Our target is a CHAP domain-containing protein from *Clostridium botulinum*, with this sequence: MNKRRGLIQYRNGENEKPKVDDLLVFTDTEFGHVVIVTEVGDDYIEVIQQNMGSSSRDKFTLKYKNKKYFIGGKRSPAGWLRKANYN
We start from this antibody Fv, each chain numbered sequentially from its first residue: VH: EVQLVESGGVLVKPGGSLKLSCAASGFYVITYPMSWVRQTPEKRLEWVATIRVFTDKAYYTDDVKGRFTVSRDNARNNLFLQMSHLRSEDTGIYYCSRDTSPGIFQFWGRGTTLTVSS VL: DIQMTQSPTSLSVSVGETVTITCRISENIYNNLAWYQQKEGKSPQLLVYAASNLLDGVPSRFSGSGSGTQYSLKINSLQSEDFGNYYCQHYKGTPLTFGGGTKVEIK
Every structure and every verdict on binding here is computed from a modelled interface; nothing has been measured.

## Heavy-chain P33S and S101G

Heavy-chain P33, in CDR-H1, sits against target F31. S101, in CDR-H3, has no steady target contact. With the P33S and S101G substitutions applied, binding to the target is presumably reduced, and the parent stays as it is. The model doesn't place either new residue reliably, so we can't read a cause from contacts. One inference is that small, polar serine offers F31 less nonpolar surface than proline does.

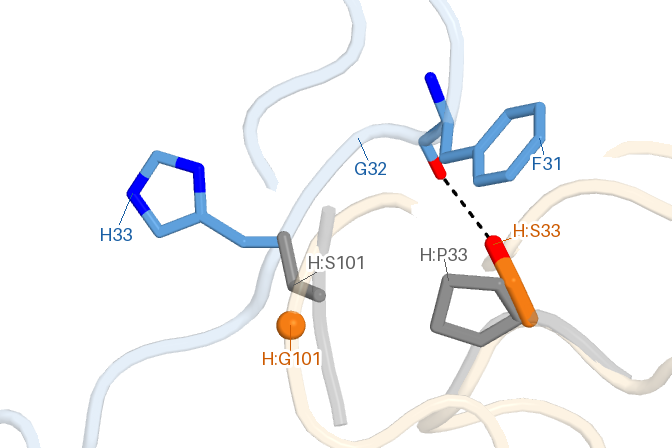
Heavy-chain P33S and S101G near target F31, G32 and H33, with old side chains gray, new ones orange and target residues blue. In every panel, a dashed line is a polar contact in that particular model; a bond that most other predictions lack is treated as absent in the text.

## Heavy-chain S101K and G103N, light-chain G93D

Now three loop substitutions. Heavy-chain S101 again starts without a steady contact, heavy-chain G103 only grazes target F31, and light-chain G93, in CDR-L3, only grazes target E30. Seemingly, this variant's predicted affinity is much lower than the parent's, so the parent is kept. The new placements are uncertain. Perhaps D93 suffers from like charge near E30, but with three changes at once that remains a guess.

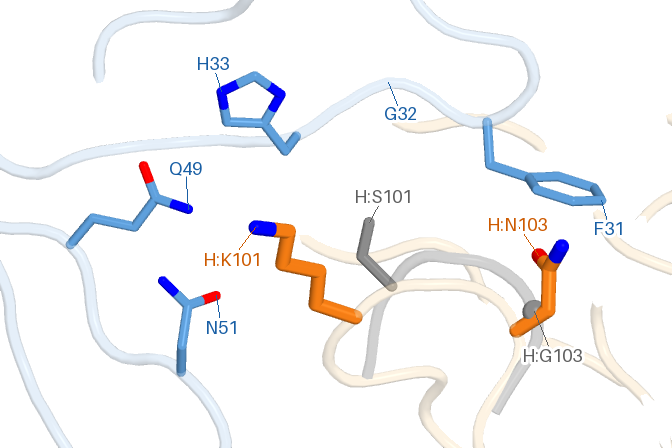
Heavy-chain S101K and G103N, with target F31, G32, H33, Q49 and N51.

## Heavy-chain Y28L, light-chain Y49K

Both substitutions remove a tyrosine. Heavy-chain Y28, in CDR-H1, packs on target G6 and L7. Light-chain Y49, a framework residue, packs on target M52 and hydrogen-bonds to its backbone. When Y28L and Y49K are introduced into the parent, predicted binding is badly weakened, and we go back to the parent. Neither new side chain has a dependable position. Both substitutions give up an aromatic ring, which may be part of the cost.

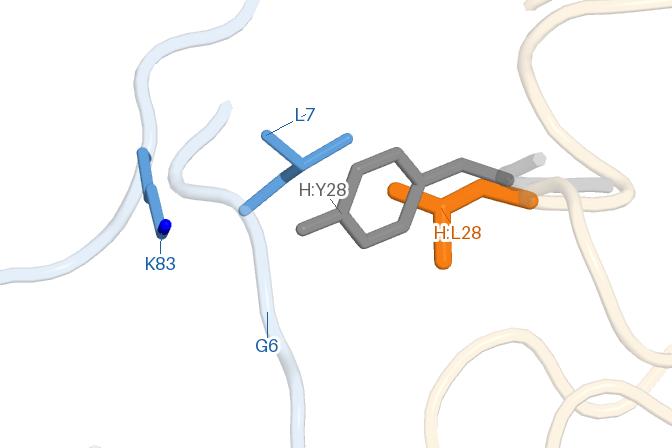
Heavy-chain Y28L beside target G6, L7 and K83.

## Heavy-chain P102K and Q106R, light-chain T94S

In CDR-H3, P102 has no steady contact and Q106 packs on target M52. In CDR-L3, light-chain T94 hydrogen-bonds to target E30 and packs on E30 and F31. With all three substitutions applied, binding is presumably enhanced, and this variant becomes the new parent. S94 keeps the side-chain hydrogen bond to E30 and adds one from its backbone. K102 just reaches F31, R106 has only a light touch on M52, and the unchanged heavy-chain S101 now packs on H33. Serine keeps threonine's hydroxyl, which probably lets the E30 link survive, but we can't say which substitution earns the gain.

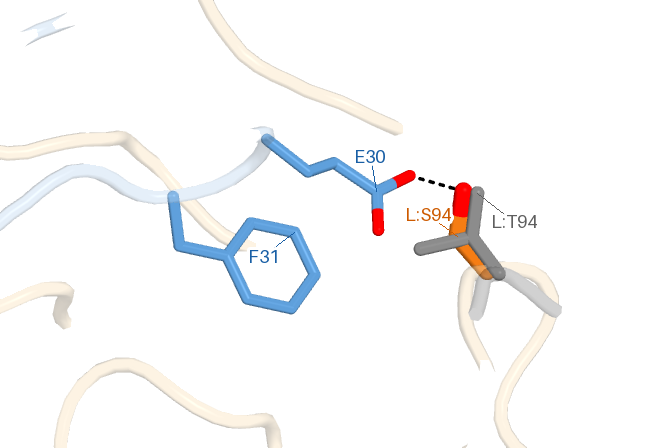
Light-chain T94S facing target E30 and F31.

## Heavy-chain I30L and T100E

I30, in CDR-H1, lightly touches target L7, Q9 and L81. T100, in CDR-H3, packs on M52. Seemingly, the I30L and T100E variant's predicted affinity is higher than the parent's, so it takes over as parent. L30 now packs firmly on L7, Q9 and L81. E100 still packs on M52, where R106 joins it, while S101 loses its packing on H33. The fuller nonpolar contact at L30 is a plausible contributor, though E100 arrives alongside it.

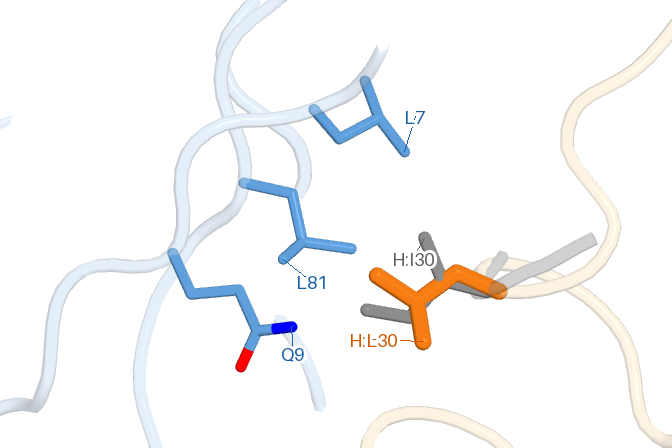
Heavy-chain I30L against target L7, Q9 and L81.

## Heavy-chain V53A, D99G and S101D

V53, in CDR-H2, shares a backbone-to-backbone hydrogen bond with target F31 and packs on G32 and H33. In CDR-H3, D99 grazes F31, and S101 grazes F31 and G32. When these three substitutions are introduced into the parent, predicted binding is severely weakened, and the parent stands. A53 keeps the backbone bond but loses H33. G99 touches nothing steadily, while D101 actually gains packing on G32 and H33. Elsewhere, L30 lets go of L7 and L81. Alanine's smaller side chain may account for some of the damage.

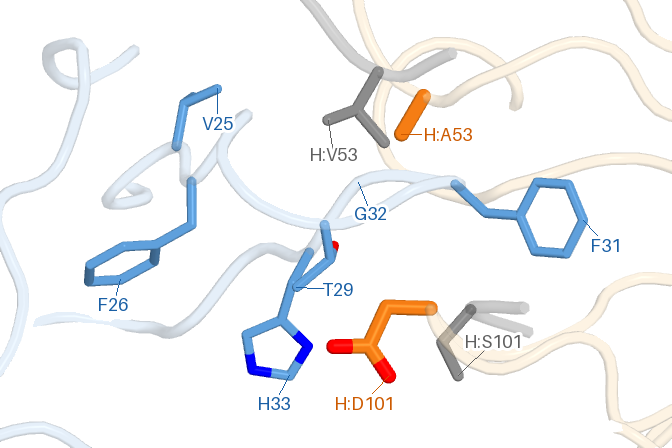
Heavy-chain V53A and S101D near target V25, F26, T29, F31, G32 and H33.

## Heavy-chain F54N and S101K

F54, in CDR-H2, packs on target Q9, V25, A78 and L81, while S101 still only grazes F31 and G32. With F54N and S101K applied, binding is presumably reduced, and the variant is dropped. N54 hydrogen-bonds to Q9 and keeps V25 and L81, but A78 is lost. K101 does no more than brush N51. So position 54 trades some nonpolar packing for a polar link; the contacts don't tell us which substitution costs more.

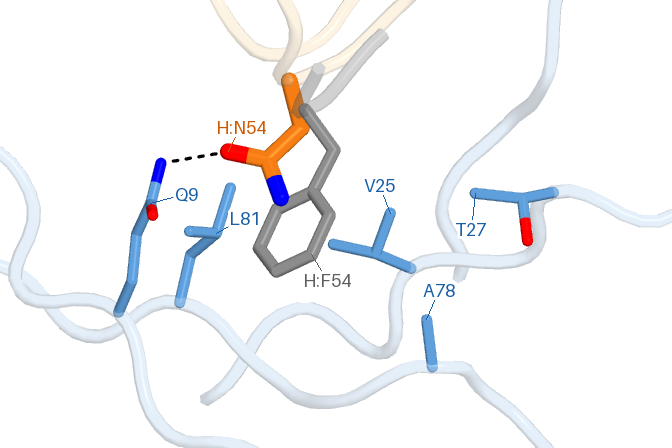
Heavy-chain F54N with target Q9, V25, T27, A78 and L81.

## Heavy-chain Y28H, L30I and R106E

In the parent, Y28 packs on target G6, L7 and K83, L30 on L7, Q9 and L81, and R106 on M52. Seemingly, the affinity of the variant carrying Y28H, L30I and R106E is predicted to be far lower than the parent's, which remains in place. H28 hydrogen-bonds to the backbone of R5 and packs on R5 and L7, but leaves G6 and K83. I30 and E106 both make weaker contacts than the residues they replace. The thinner nonpolar contact at position 30 may matter, though the three effects can't be separated.

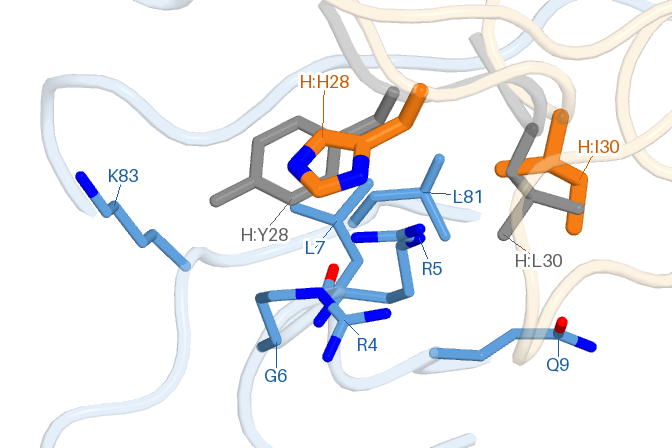
Heavy-chain Y28H and L30I around target R4, R5, G6, L7, Q9, L81 and K83.

## Heavy-chain T31W and Y59K

T31, in CDR-H1, packs on target L23 and V34. Y59, in CDR-H2, packs on E30 and F31, and its side chain hydrogen-bonds to the backbone of E30. When T31W and Y59K are introduced into the parent, predicted binding is sharply weakened, so neither is carried forward. The model gives no trustworthy position for W31 or K59. Tryptophan is much larger than threonine, and crowding is one possible reason.

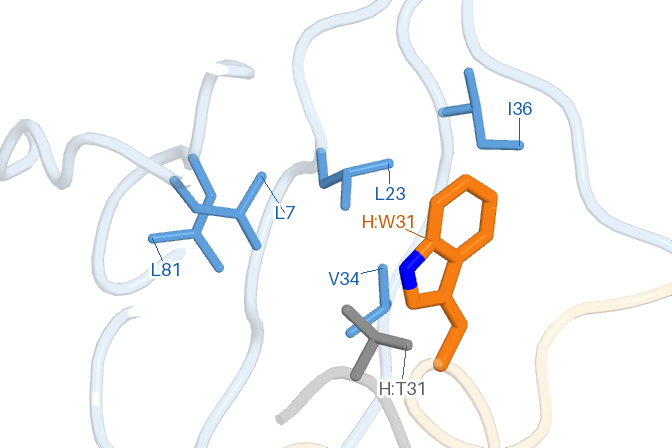
Heavy-chain T31W near target L7, L23, V34, I36 and L81.

## Heavy-chain Y28S and Y59F, light-chain S94L

Here Y28 has its contacts with G6, L7 and K83, Y59 its packing and hydrogen bond at E30, and light-chain S94 its two hydrogen bonds to E30 plus packing on F31. With the three substitutions applied, binding is presumably reduced, and the parent is retained. S28 keeps only L7. F59 and L94 still pack on E30 and F31, but their hydrogen bonds are gone. The unchanged heavy-chain N74 gains contacts with G6 and L7, evidently not enough to compensate. The likeliest reason is that charged E30 loses its polar partners.

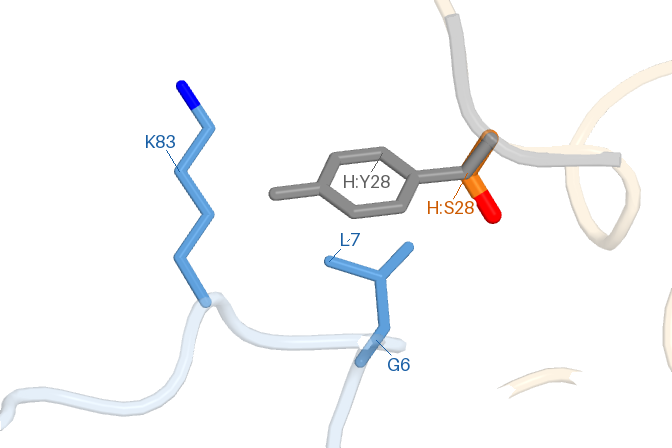
Heavy-chain Y28S beside target G6, L7 and K83.

## Heavy-chain V29I and F54N

V29, in CDR-H1, has no steady target contact; F54 still packs on Q9, V25, A78 and L81. Seemingly, the V29I and F54N variant's predicted affinity is lower than the parent's, and the parent holds. I29 also touches nothing steadily. This time N54 packs only on V25 and makes no hydrogen bond to Q9, and V53 loses H33. Losing the phenylalanine's nonpolar contacts without a polar replacement is a reasonable explanation.

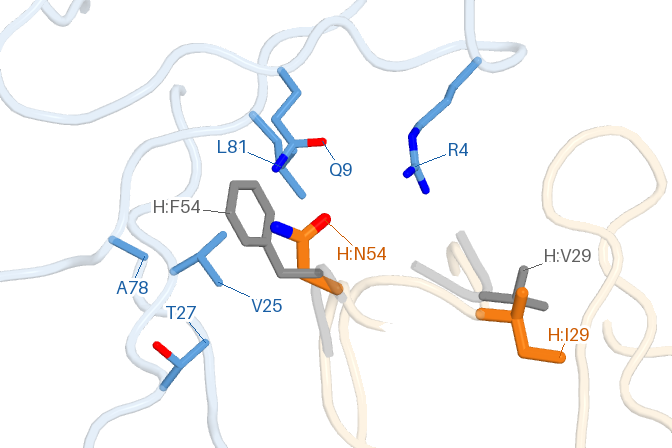
Heavy-chain F54N and V29I with target R4, Q9, V25, T27, A78 and L81.

## Heavy-chain T50N and R106L

T50, in CDR-H2, packs on target F31, and R106 on M52. When T50N and R106L are introduced into the parent, predicted binding is greatly weakened, and both are discarded. Yet N50 still packs on F31, and L106 on M52. The visible losses are elsewhere: L30 from L7, V53 from H33 and F54 from A78. The direct contacts don't explain so large a drop.

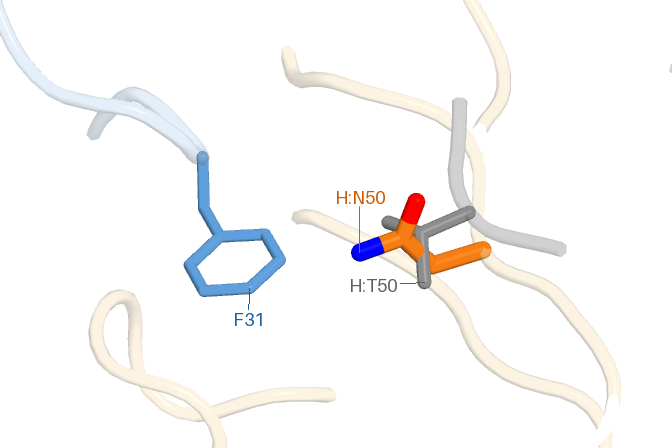
Heavy-chain T50N against target F31.

## Heavy-chain Y28R and V53I, light-chain L55I

Y28 packs on G6, L7 and K83. V53 has its backbone bond to F31 and packing on G32 and H33. Light-chain L55, in CDR-L2, barely meets M52. With these substitutions applied, binding is presumably much reduced, and we keep the parent. R28 hydrogen-bonds to the backbone of R5 and retains L7, but loses G6 and K83. I53 even adds V25, and I55 changes little. Positive charge at position 28, near the target's own R4, R5 and K83, is a plausible problem.

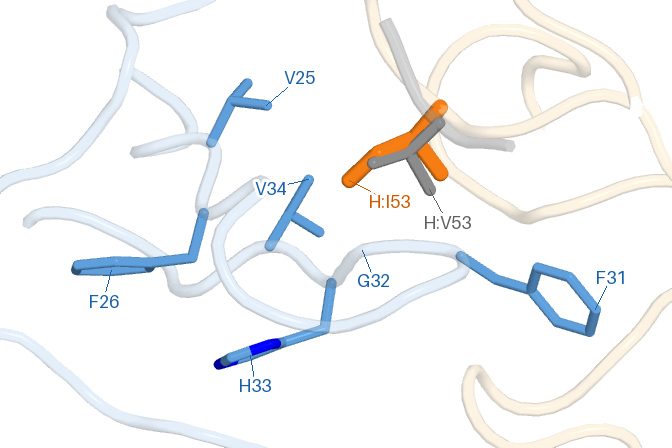
Heavy-chain V53I near target V25, F26, F31, G32, H33 and V34.

## Heavy-chain L30Y and E100D

L30 packs on L7, Q9 and L81, and E100 on M52. Seemingly, the L30Y and E100D variant's predicted affinity is lower than the parent's, so the parent continues. The whole binding pose shifts. Y30 keeps L7 alone, while D100 still packs on M52. V53 gains V34 and light-chain L55 gains M52, but Y28, T31 and F54 lose contacts with L7, L23 and A78. Bulkier, more polar tyrosine may suit this nonpolar patch less well than leucine.

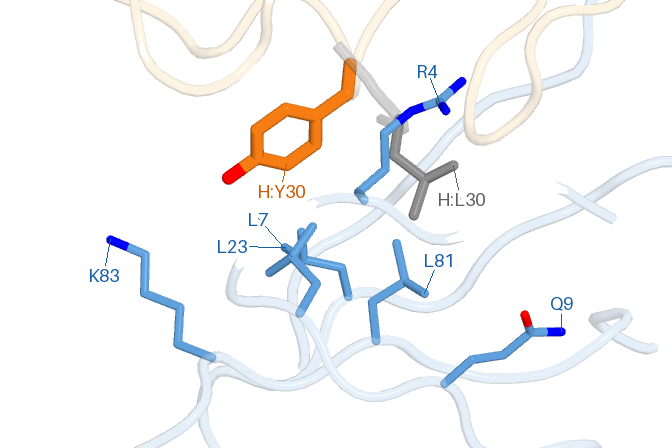
Heavy-chain L30Y with target R4, L7, Q9, L23, L81 and K83.

## Heavy-chain L30W and F54I

The same L30 contacts are at stake, along with F54's packing on Q9, V25, A78 and L81. When L30W and F54I are introduced into the parent, predicted binding is weakened, and the parent survives. The pose shifts again. W30 packs on L7 and L23, I54 on V34 and L81, with a hydrogen bond from the I54 backbone to R4. Y32 and K102 pick up new contacts, but Y28 loses L7, T31 loses L23, and R52 loses its hydrogen bond to the T27 backbone. Tryptophan's bulk may drive the rearrangement.

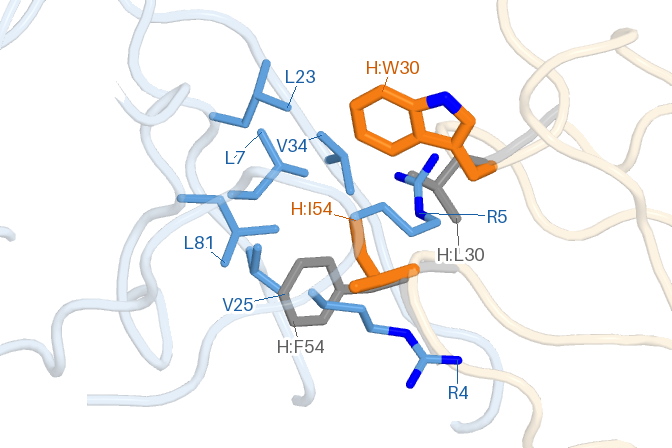
Heavy-chain F54I and L30W, with the old binder laid onto the new pose, near target R4, R5, L7, L23, V25, V34 and L81.

## Heavy-chain F54N and T55D

F54 has its familiar packing on Q9, V25, A78 and L81; its neighbor T55 has no steady contact. With F54N and T55D applied, binding is presumably enhanced by a large margin, and this variant becomes the parent. N54 hydrogen-bonds to Q9 through both side chain and backbone, and packs on V25. D55 barely reaches T27. N74 now packs on G6 and hydrogen-bonds to the L7 backbone, while R52 gives up its hydrogen bonds to the backbones of T29 and E30. A polar side chain suits polar Q9, but F54N failed to help in two other pairings, so the gain may depend on D55 or on the combination.

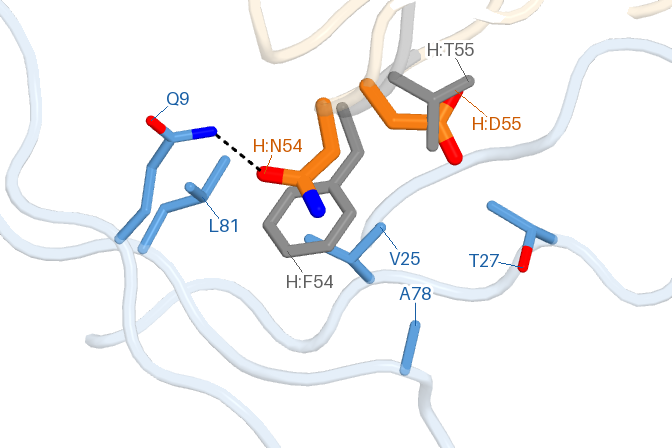
Heavy-chain F54N and T55D with target Q9, V25, T27, A78 and L81.

## What this target wants from a binder

That last variant is the overall best, predicted to bind far better than the start. It carries heavy-chain I30L, F54N, T55D, T100E, P102K and Q106R, and light-chain T94S: VH: EVQLVESGGVLVKPGGSLKLSCAASGFYVLTYPMSWVRQTPEKRLEWVATIRVNDDKAYYTDDVKGRFTVSRDNARNNLFLQMSHLRSEDTGIYYCSRDESKGIFRFWGRGTTLTVSS VL: DIQMTQSPTSLSVSVGETVTITCRISENIYNNLAWYQQKEGKSPQLLVYAASNLLDGVPSRFSGSGSGTQYSLKINSLQSEDFGNYYCQHYKGSPLTFGGGTKVEIK

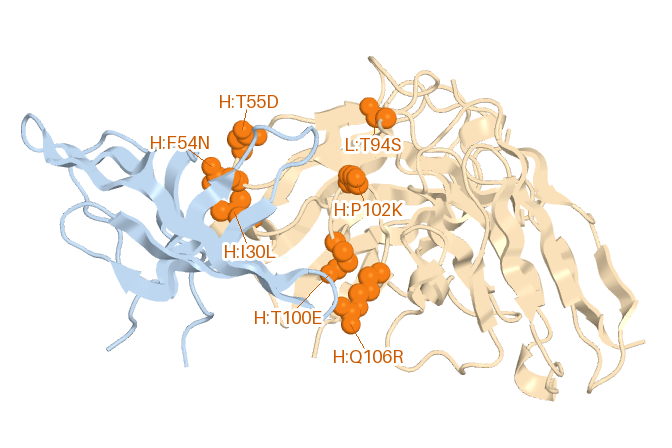
The whole final complex, target pale blue and binder pale orange, with side chains that differ from the start shown as orange spheres.

The predictions favor a nonpolar grip on L7 and L81, from leucine at heavy-chain 30; isoleucine, tyrosine and tryptophan all sit in losing combinations. They favor tyrosine at 28, where leucine, histidine, serine and arginine do no better, and a small threonine at 31 rather than tryptophan.

Around E30 and F31, keep heavy-chain Y59 and a small hydroxyl at light-chain 94, so that hydrogen bonding accompanies packing. Heavy-chain P33, T50 and V53 also belong to this surface, and every substitution tried there loses, though always in company. Facing Q9, asparagine at 54 is favored only together with D55.

At M52, keep light-chain Y49, with E100 and R106 on the heavy chain; aspartate at 100, and glutamate or leucine at 106, appear only in losing variants. Avoid trading away aromatic rings at Y28 and Y49, adding bulk at T31, or stripping polar groups facing E30. Because nearly every lesson comes from substitutions made together, treat each as a lead to test singly.